What do you set against a loop that holds out a phenylalanine, with a glycine just before it and two arginines just before that? This loop is the most distinctive feature of our site, on the RNA 2',3'-cyclic phosphodiesterase from Candidatus Bathyarchaeota archaeon. Every verdict on binding here is read from a model's prediction of the interface, and the structures are computed too; nothing has been measured.

The target, perhaps one domain of the protein: MEDVLRVFLAVDFPDGDAKRRVIKVQESLFETDADIKPVEPENLHITLRFLGEIEKDLVERVKVELTKISFQPFNVLFEGVGVFPDLKRINVVWIGIVEGNVELLDLYGKINQALARCGLPPERRGFSPHLTIARVRSRKNIEKLSRRVVELRDVKVGGFVVDSFKLKKSTLTPRGPIYNTLLEVPALK
The binder we start from, a 63-residue miniprotein: EDEYDIEQDDDAFIEFIREQYRKYKKNRKRNPKKFKKVLRIFKYLLKEYDSESAKRLLKLMKQ

Computed backbone of the complex, before any changes:
Amino acid sequence: MEDVLRVFLAVDFPDGDAKRRVIKVQESLFETDADIKPVEPENLHITLRFLGEIEKDLVERVKVELTKISFQPFNVLFEGVGVFPDLKRINVVWIGIVEGNVELLDLYGKINQALARCGLPPERRGFSPHLTIARVRSRKNIEKLSRRVVELRDVKVGGFVVDSFKLKKSTLTPRGPIYNTLLEVPALK
Amino acid sequence: EDEYDIEQDDDAFIEFIREQYRKYKKNRKRNPKKFKKVLRIFKYLLKEYDSESAKRLLKLMKQ
């Protein structure tokens, strides 16, 4: 019996050539034998905002406000492997966005306005768009992983058209998160 | 964990906005309407974020 949901706002990464290239980058990271958990292909996304665990009643109010958002479709392009927080302490491996950043920031701002109408406070750390592709579980072979990240710093994987964003529920399992779509907000035609 | 994105440096957002501002400012004469729209977006986000570094960047954008 759930009284809260763990939810976030995201642009899902569609199937196609760009996703296949992301998977090849993940395979290259895996070849280092570092202890990493690749993001499952069906779970690849750009996080717009993480809401955490919020009450189901609030989720319903959030859905109402999100449906009021209008935005034009736009291209995103992905290039270059990076990490959080830094190469000495790799916890997250991501691919950067080189086109579409302003449009993502604009959408983020509209989302913030909608969430403020629901009483949700502004996000403390802001928003730097990226595509998380793997998470590090231990320091095993971390030096090899670091060298591979540097080798991939200019990799180009293509992109896609952002034509919707979603409110998603995250259920954490021992095998990783399972995501379900609670709402999809399409771009204007 | 799908929220490890929150491990970003507190200054990362401001530096990201600064980088985007420099990009569009460099080309502002070629597309002044686009630059105006971009400035509106950045000013809104920086005012909302309301850190000391955001305030300094806002002052720079008024020049």
């Amino acid at each position: 019996m759930e009284d809260v949901l763990r939810v976030f706002l995201a642009v899902d990464f569609p199937d196609g050539d760009a996703k296949r290239r992301v998977i090849k980058v993940q395979e290259s990271l895996f070849e280092t034998d570092a202890d990493i958990k690749p993001v499952e292909p069906e779970n690849l996304h750009i996080t717009l905002r993480f809401l955490g665990e919020i009450e189901k009643d609030l989720v319903e109010r959030v859905k109402v406000e999100l449906t009021k958002i209008s935005f034009q479709p736009f291209n995103v392009l992905f290039e270059g492997v990076g990490v959080f927080p830094d190469l000495k302490r790799i916890n997250v491996v991501w691919i950067g966005i080189v086109e579409g950043n302003v449009e993502l920031l604009d959408l983020y701002g509209k989302i913030n306005q909608a969430l403020a109408r629901c009483g949700l406070p502004p996000e403390r750390r802001g928003f730097s768009p990226h595509l998380t592709i793997a998470r590090v579980r231990s320091r095993k072979n971390i030096e090899k992983l670091s060298r591979r990240v540097v080798e991939l710093r200019d990799v180009k994987v293509g992109g896609f058209v952002v034509d919707s964003f979603k409110l998603k529920k995250s259920t954490l399992t021992p095998r990783g998160p399972i995501y379900n779509t609670l709402l999809e907000v399409p771009a204007l035609k | 964990e799908d929220e490890y994105d929150i491990e970003q440096d507190d200054d990362a957002f401001i530096e990201f906005i600064r980088e985007q501002y420099r990009k569009y400012k460099k080309n502002r004469k070629r597309n002044p309407k686009k630059f105006k729209k971009v400035l509106r977006i950045f000013k809104y986000l920086l005012k909302e974020y309301d850190s000391e570094s955001a305030k300094r960047l806002l002052k720079l954008m008024k020049q």

The loop is the target's Arg124, Arg125, Gly126 and Phe127. Beside it runs a helix with Val102 and Leu105, and further off lie strands carrying Arg6 and Arg135. The binder brings an acidic, loose N-terminal stretch and two helices. The starting design is our first reference, and each design is judged against the reference of its moment.

How would you categorise glutamine in place of Asp10, histidine in place of Phe16 and glutamine in place of Glu48: affinity-enhancing, affinity-reducing or affinity-neutral? Affinity-reducing, by prediction, so the reference stays. In the reference, the binder's Asp10 forms a salt bridge with the target's Arg125, Phe16 lies against Asn101, Leu105 and Pro129, and Glu48 hydrogen-bonds to Asn112. In the new model the binder shifts: Gln10 keeps only a hydrogen bond to Arg125's backbone, His16 lands by Gly80 and Trp94, and Gln48 reaches Phe127's backbone. Perhaps the more polar histidine suits the Leu105 patch poorly, but three mutations share the blame.

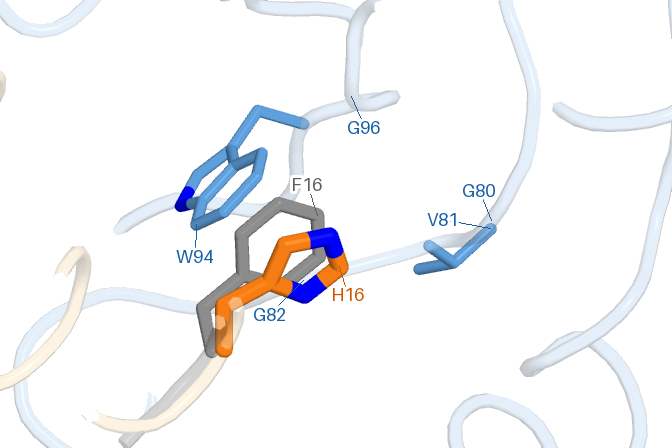
Histidine in place of the binder's Phe16, near the target's Gly80 and Trp94, with the old side chain in gray, the new one in orange and the target's residues in blue. Dashes in these pictures mark polar contacts in a single prediction; a bond that most other predictions lack is treated as absent in the text.

Now estimate whether glutamate in place of Ile6, glutamine in place of Asp10 and alanine in place of Val38 improve, impair or maintain binding. They likely improve it, and this design becomes the reference. Yet the contacts don't explain why. Gln10 gives up the salt bridge with the target's Arg125, Glu6 makes only slight contact there, and Ala38 still meets Val102. Elsewhere, the binder's Phe13 gains Leu105 and Gln8 gains a hydrogen bond to Ser128's backbone, while Glu48 loses Asn112. No single mutation can take the credit.

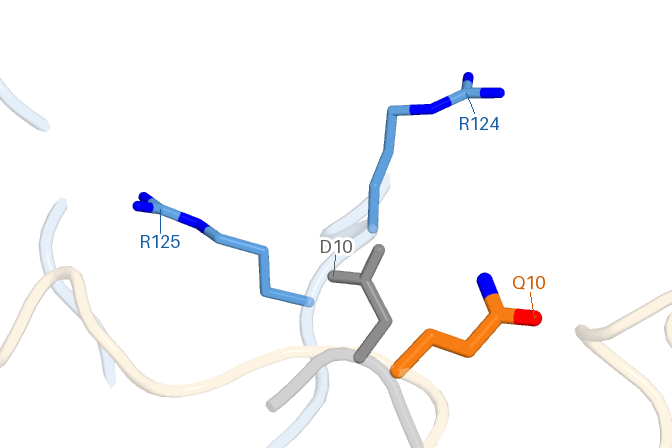
Glutamine in place of the binder's Asp10, beside the target's Arg124 and Arg125.

Phe13 sits early in the binder's first helix. Is the design with leucine in place of Phe13 a poorer binder than the reference? Yes, a poorer one, by prediction, and the reference stands. Phe13 touches the target's Leu105, Gly126 and Phe127; Leu13 keeps only Phe127. Leucine is just as water-shy, so lost greasiness is not the answer. The thinner contact goes with the drop, though it may not be the whole cause.

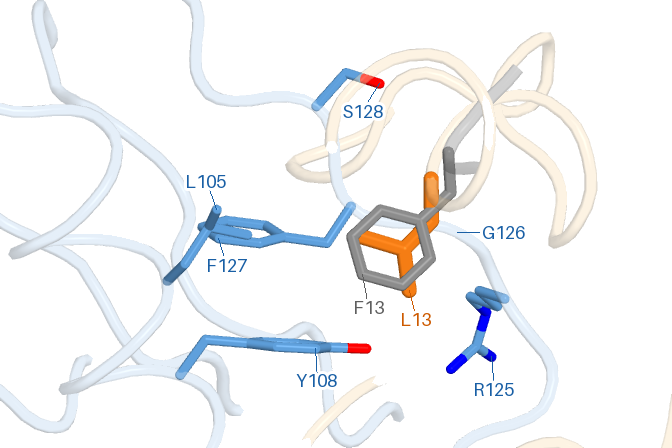
Leucine in place of the binder's Phe13, near the target's Leu105, Gly126 and Phe127.

Do aspartate in place of Glu3, lysine in place of Glu6 and glutamate in place of Ile17 strengthen or weaken the complex? They are predicted to weaken it badly, and the reference holds. The model can no longer place this binder reliably. In the reference, the binder's Glu3 pairs with the target's Arg6, hydrogen-bonds to Ser170 and nestles by Phe8, Phe50 and Tyr179, while Ile17 rests on Leu105. A charged glutamate facing that leucine is one plausible culprit, but the mutations come as a set.

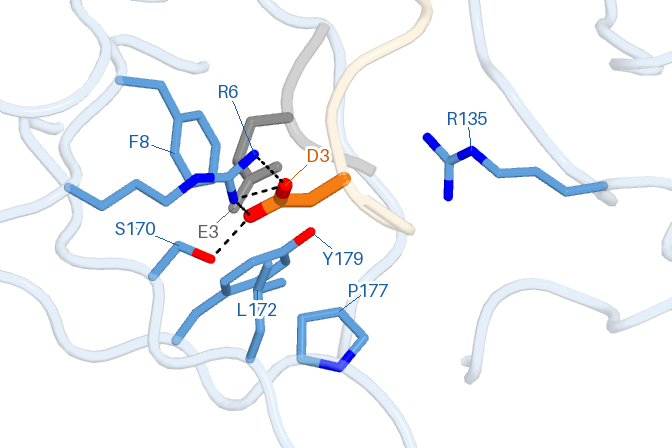
Aspartate in place of the binder's Glu3, near the target's Arg6, Phe8, Ser170 and Tyr179.

Would isoleucine in place of Tyr49, late in the second helix, hurt how this binder sticks to the target? No, likely no real effect, and the reference is unchanged. Tyr49 leans on the target's Arg124, and Ile49 finds no lasting partner. Meanwhile the binder's Phe13 picks up Tyr108, as Phe16 lets go of Ser128 and Ile17 of Leu105. We may infer that the tyrosine's contact carries little weight in this reference.

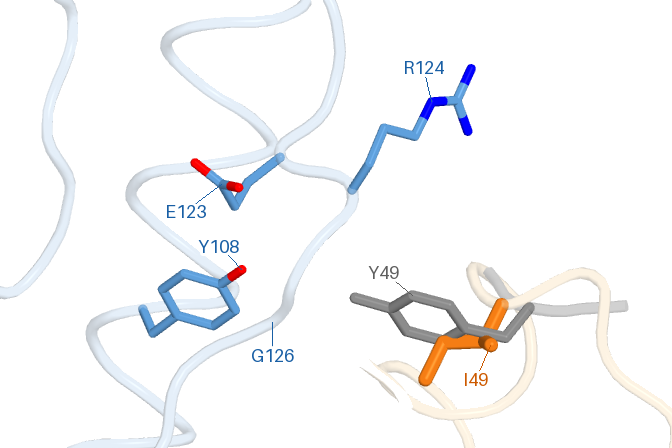
Isoleucine in place of the binder's Tyr49, near the target's Arg124 and Gly126.

I'd be much obliged if you could tell me whether tyrosine in place of Glu3, serine in place of Phe13 and tryptophan in place of Phe42 improve the affinity. No, affinity is predicted to drop sharply, and we keep the reference. The binding pose is lost from the model. Before, the binder's Glu3 holds the target's Arg6, Phe13 covers Phe127, and Phe42 lies on Val102 and Leu105. Tyrosine has no negative charge to offer Arg6, which may matter, but nothing here separates the three.

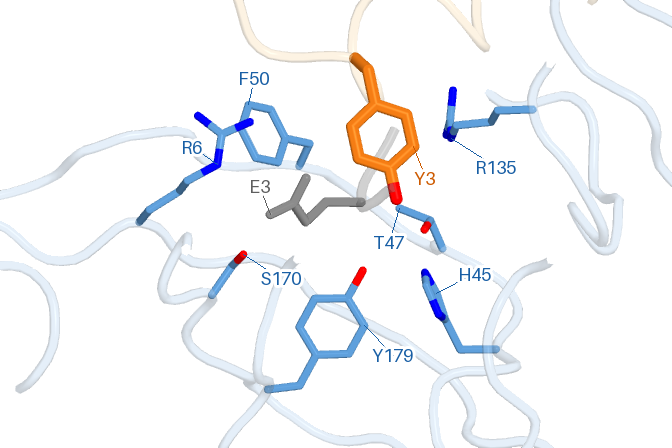
Tyrosine in place of the binder's Glu3, near the target's Arg6, Thr47, Phe50 and Ser170.

Categorise arginine in place of Glu3, leucine in place of Lys37 and tryptophan in place of Tyr49. Strongly affinity-reducing, says the prediction, so the reference remains. Once more no trustworthy pose emerges. The binder's Lys37 has no lasting contact to lose and Tyr49 only Arg124, whereas Glu3 has its salt bridge with the target's Arg6. An arginine there would set like charge against like, the simplest suspicion, though not an isolated one.

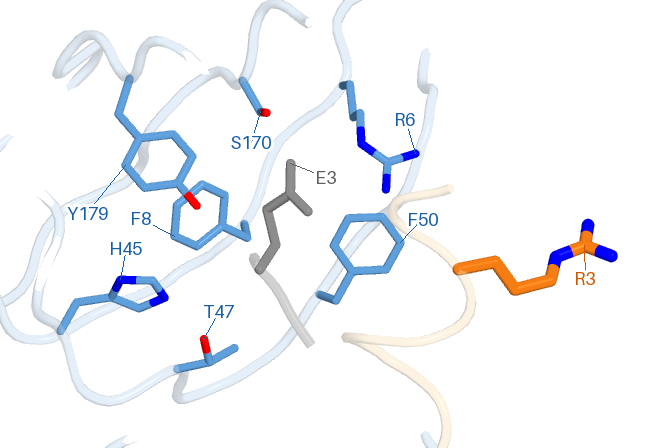
Arginine in place of the binder's Glu3, near the target's Arg6, Phe8, Phe50 and Tyr179.

Estimate the effect of serine in place of Phe16, alone this time: does it improve, impair or maintain binding? It likely impairs it severely, and the reference stays. The binder's Phe16 fills a spot formed by the target's Asn101, Leu105, Ser128 and Pro129. With Ser16 the model loses its hold on the pose. Serine is small and polar, so it probably leaves that spot empty, and here no other mutation can be blamed.

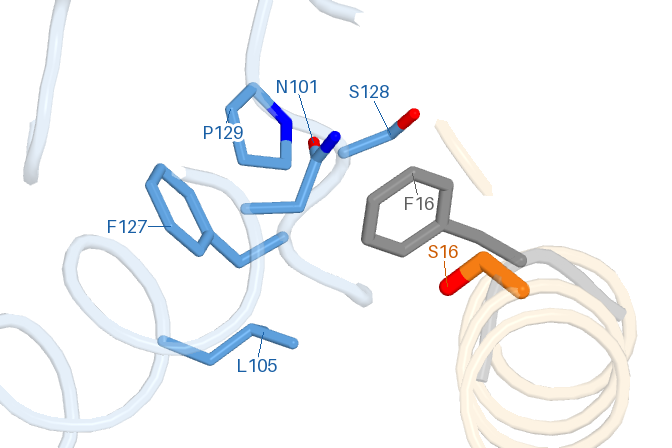
Serine in place of the binder's Phe16, near the target's Asn101, Leu105, Ser128 and Pro129.

Back to position 13. Is the design with histidine in place of Phe13 a poorer binder than the reference? Yes, poorer, by prediction, so nothing is carried forward. His13 stays against the target's Gly126 and Phe127 and even gains a hydrogen bond to Phe127's backbone. But it loses Leu105, as does the binder's Ile17. Apparently the new hydrogen bond doesn't repay the change.

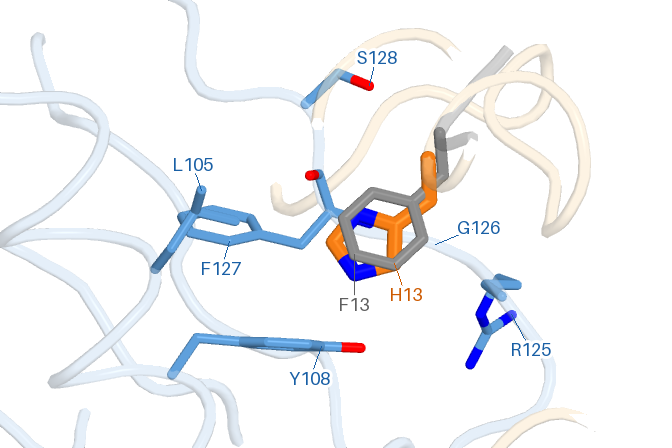
Histidine in place of the binder's Phe13, near the target's Leu105, Gly126 and Phe127.

Do histidine in place of Asp5, isoleucine in place of Phe13 and valine in place of Ile41 strengthen or weaken the complex? They weaken it, the model predicts, and the reference stands. Ile13 and Val41 keep their neighbours, each even adding one: the target's Tyr108 and Val102. His5, however, loses everything Asp5 has: the salt bridge with Arg135, the hydrogen bonds to His130 and Thr132, and the contact with Phe84 and Val92. The binder's Glu3 also lets go of Arg6. The missing acid at position 5 is the likeliest reason, though not a proven one.

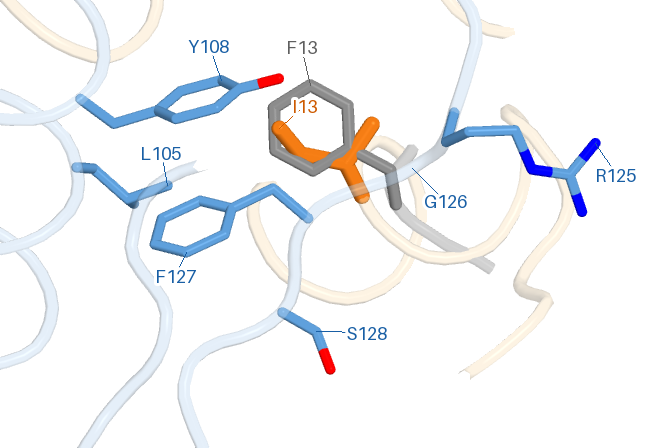
Isoleucine in place of the binder's Phe13, near the target's Leu105, Tyr108, Gly126 and Phe127.

Would alanine in place of Phe13 hurt how this binder sticks to the target? No, it should help, actually, and this design becomes the new reference. Ala13 gives up the target's Leu105 but stays against Gly126 and Phe127, and its backbone now hydrogen-bonds to Ser128. The binder's Gln10 reaches Arg124's backbone, and Glu48 regains Asn112. Perhaps the small side chain lets the helix settle better on the loop. Size alone is no rule, though, since leucine, also smaller than phenylalanine, does worse.

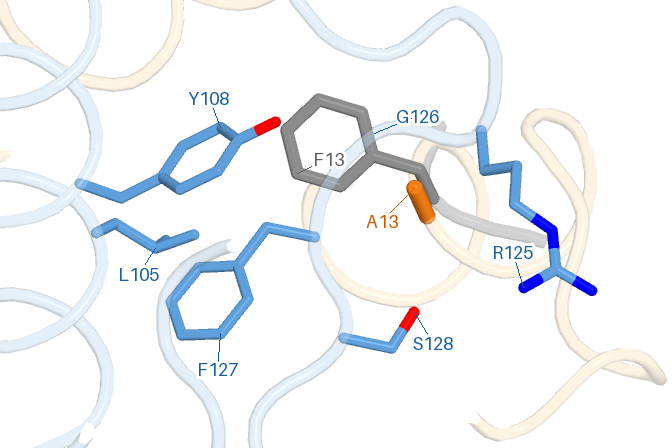
Alanine in place of the binder's Phe13, near the target's Gly126, Phe127 and Ser128.

I'd be obliged, too, for a view on methionine in place of Ile41, aspartate in place of Glu48 and arginine in place of Tyr49: does affinity improve? No, it is predicted to drop heavily, and the reference stays. The pose dissolves. In the reference, the binder's Ile41 meets the target's Leu105 and Asp106, Glu48 hydrogen-bonds to Asn112, and Tyr49 hydrogen-bonds to Phe127's backbone. Arg49 would add positive charge beside a loop that already has two arginines, a possible reason among three mutations.

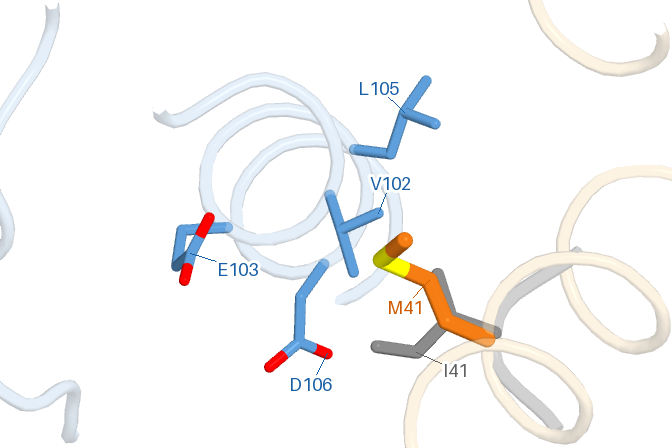
Methionine in place of the binder's Ile41, near the target's Val102, Leu105 and Asp106.

Categorise alanine in place of Asp5, isoleucine in place of Ala38 and alanine in place of Glu48. Affinity-reducing, and by a wide margin, the prediction says; the reference holds. The binder shifts. Ile38 still meets the target's Val102, but Ala5 keeps no more than a graze of Arg125, and Ala48 has nothing. The binder's Tyr4 gains Thr47 and Tyr179, while Glu3 leaves Phe8 and Phe50. Alanine cannot replace the charge that Asp5 offers Arg135, which probably costs something; the shares remain unknown.

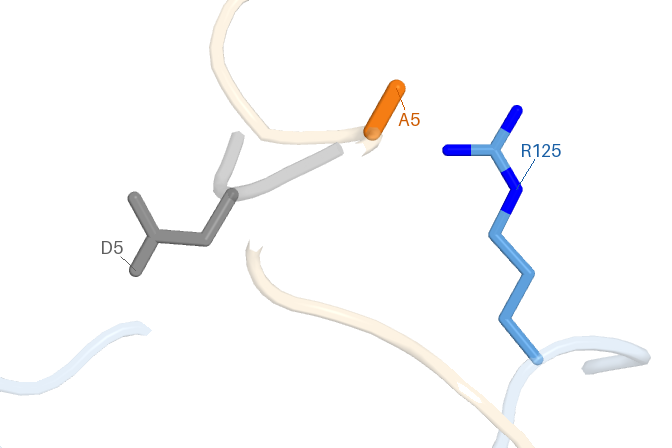
Alanine in place of the binder's Asp5, near the target's Arg125.

Estimate whether glutamate in place of Gln8 improves, impairs or maintains binding. It likely maintains it, so the reference is unchanged. Glu8 still touches the target's Phe84 and hydrogen-bonds to Ser128's backbone, losing only the bond to that serine's side chain. The binder's Asp2 gains a salt bridge with Arg135, while Glu6 loses its backbone hydrogen bond to Arg125. The side chains are similar in size, which may be why so little changes.

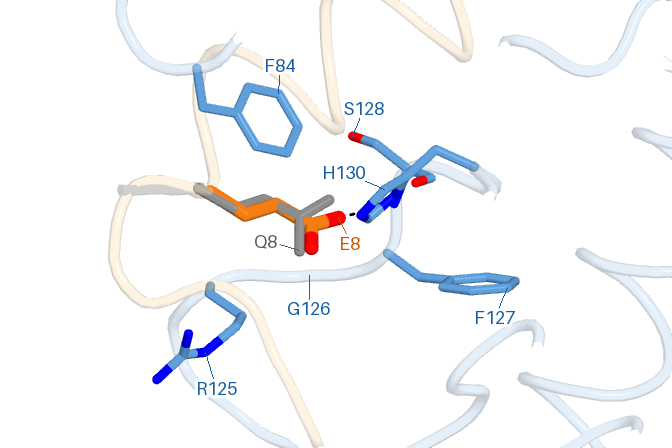
Glutamate in place of the binder's Gln8, near the target's Phe84 and Ser128.

Is the design with lysine in place of Tyr24, leucine in place of Lys37 and valine in place of Ala38 a poorer binder than the reference? Yes, much poorer, by prediction, and the reference stays. No dependable pose survives. The binder's Tyr24 and Ala38 both meet the target's Val102, while Lys37 only brushes Asp106. A charged lysine facing that valine is a fair suspect. Valine at 38 is what the starting design carries, so it is not fatal in every setting.

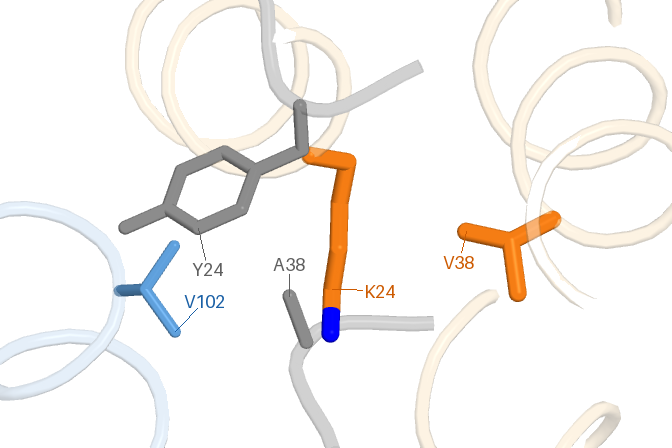
Lysine in place of the binder's Tyr24 and valine in place of Ala38, near the target's Val102.

Does phenylalanine in place of Gln20, midway along the first helix, strengthen or weaken the complex? It weakens it greatly, the model predicts, and the reference is kept. Gln20 rests against the target's Asn101; with Phe20 the pose is no longer reliable. A bulky, greasy ring is probably a poor partner for that polar asparagine.

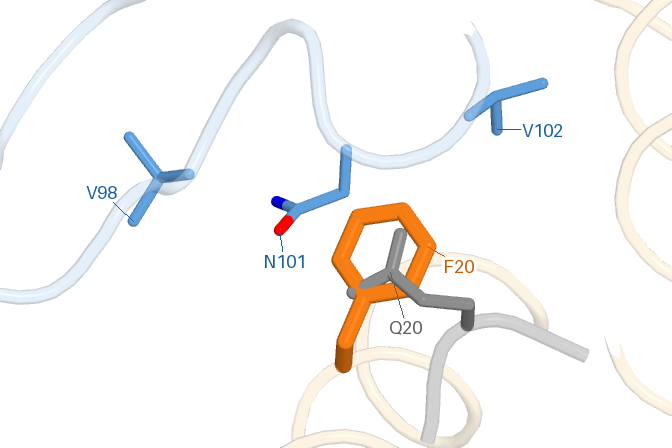
Phenylalanine in place of the binder's Gln20, near the target's Val98, Asn101 and Val102.

So which design stands at the end? The one with alanine at position 13, which also carries Glu6, Gln10 and Ala38. It is predicted to bind far better than the starting design.

The best design: EDEYDEEQDQDAAIEFIREQYRKYKKNRKRNPKKFKKALRIFKYLLKEYDSESAKRLLKLMKQ

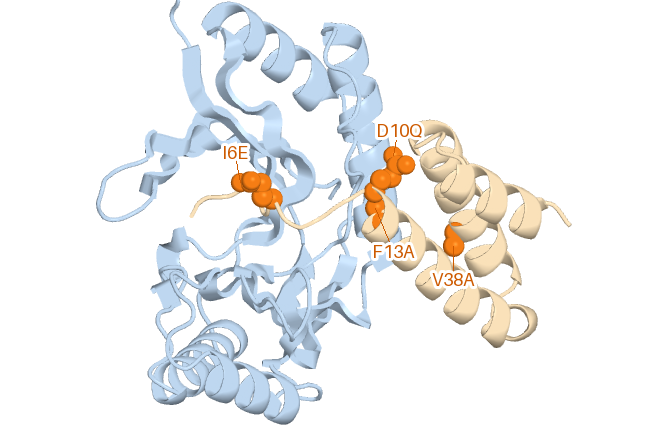
The whole final complex, with the target in pale blue, the binder in pale orange and the side chains that differ from the start as orange spheres.

What, then, does this target want from a binder? The predictions favor acids at positions 3 and 5, facing the target's Arg6 and Arg135; every replacement tried there sits in a losing design, though always in company. They favor phenylalanine at 16, where serine alone is ruinous, and glutamine at 20, where phenylalanine alone is too. At 13 they favor alanine over phenylalanine, with leucine and histidine each worse than phenylalanine when tested alone.

Against the target's Val102 and Leu105, the best design keeps Tyr24, Ala38, Ile41 and Phe42, and charge at 17 or 24 looks risky. Glu48, by Asn112, is also worth keeping, since its replacements appear only in losing groups. Position 8 accepts glutamine or glutamate, and position 49 tolerated isoleucine in the earlier reference. Above all, the predictions advise against placing positive charge near the target's arginines, or a large new ring where a modest side chain already fits.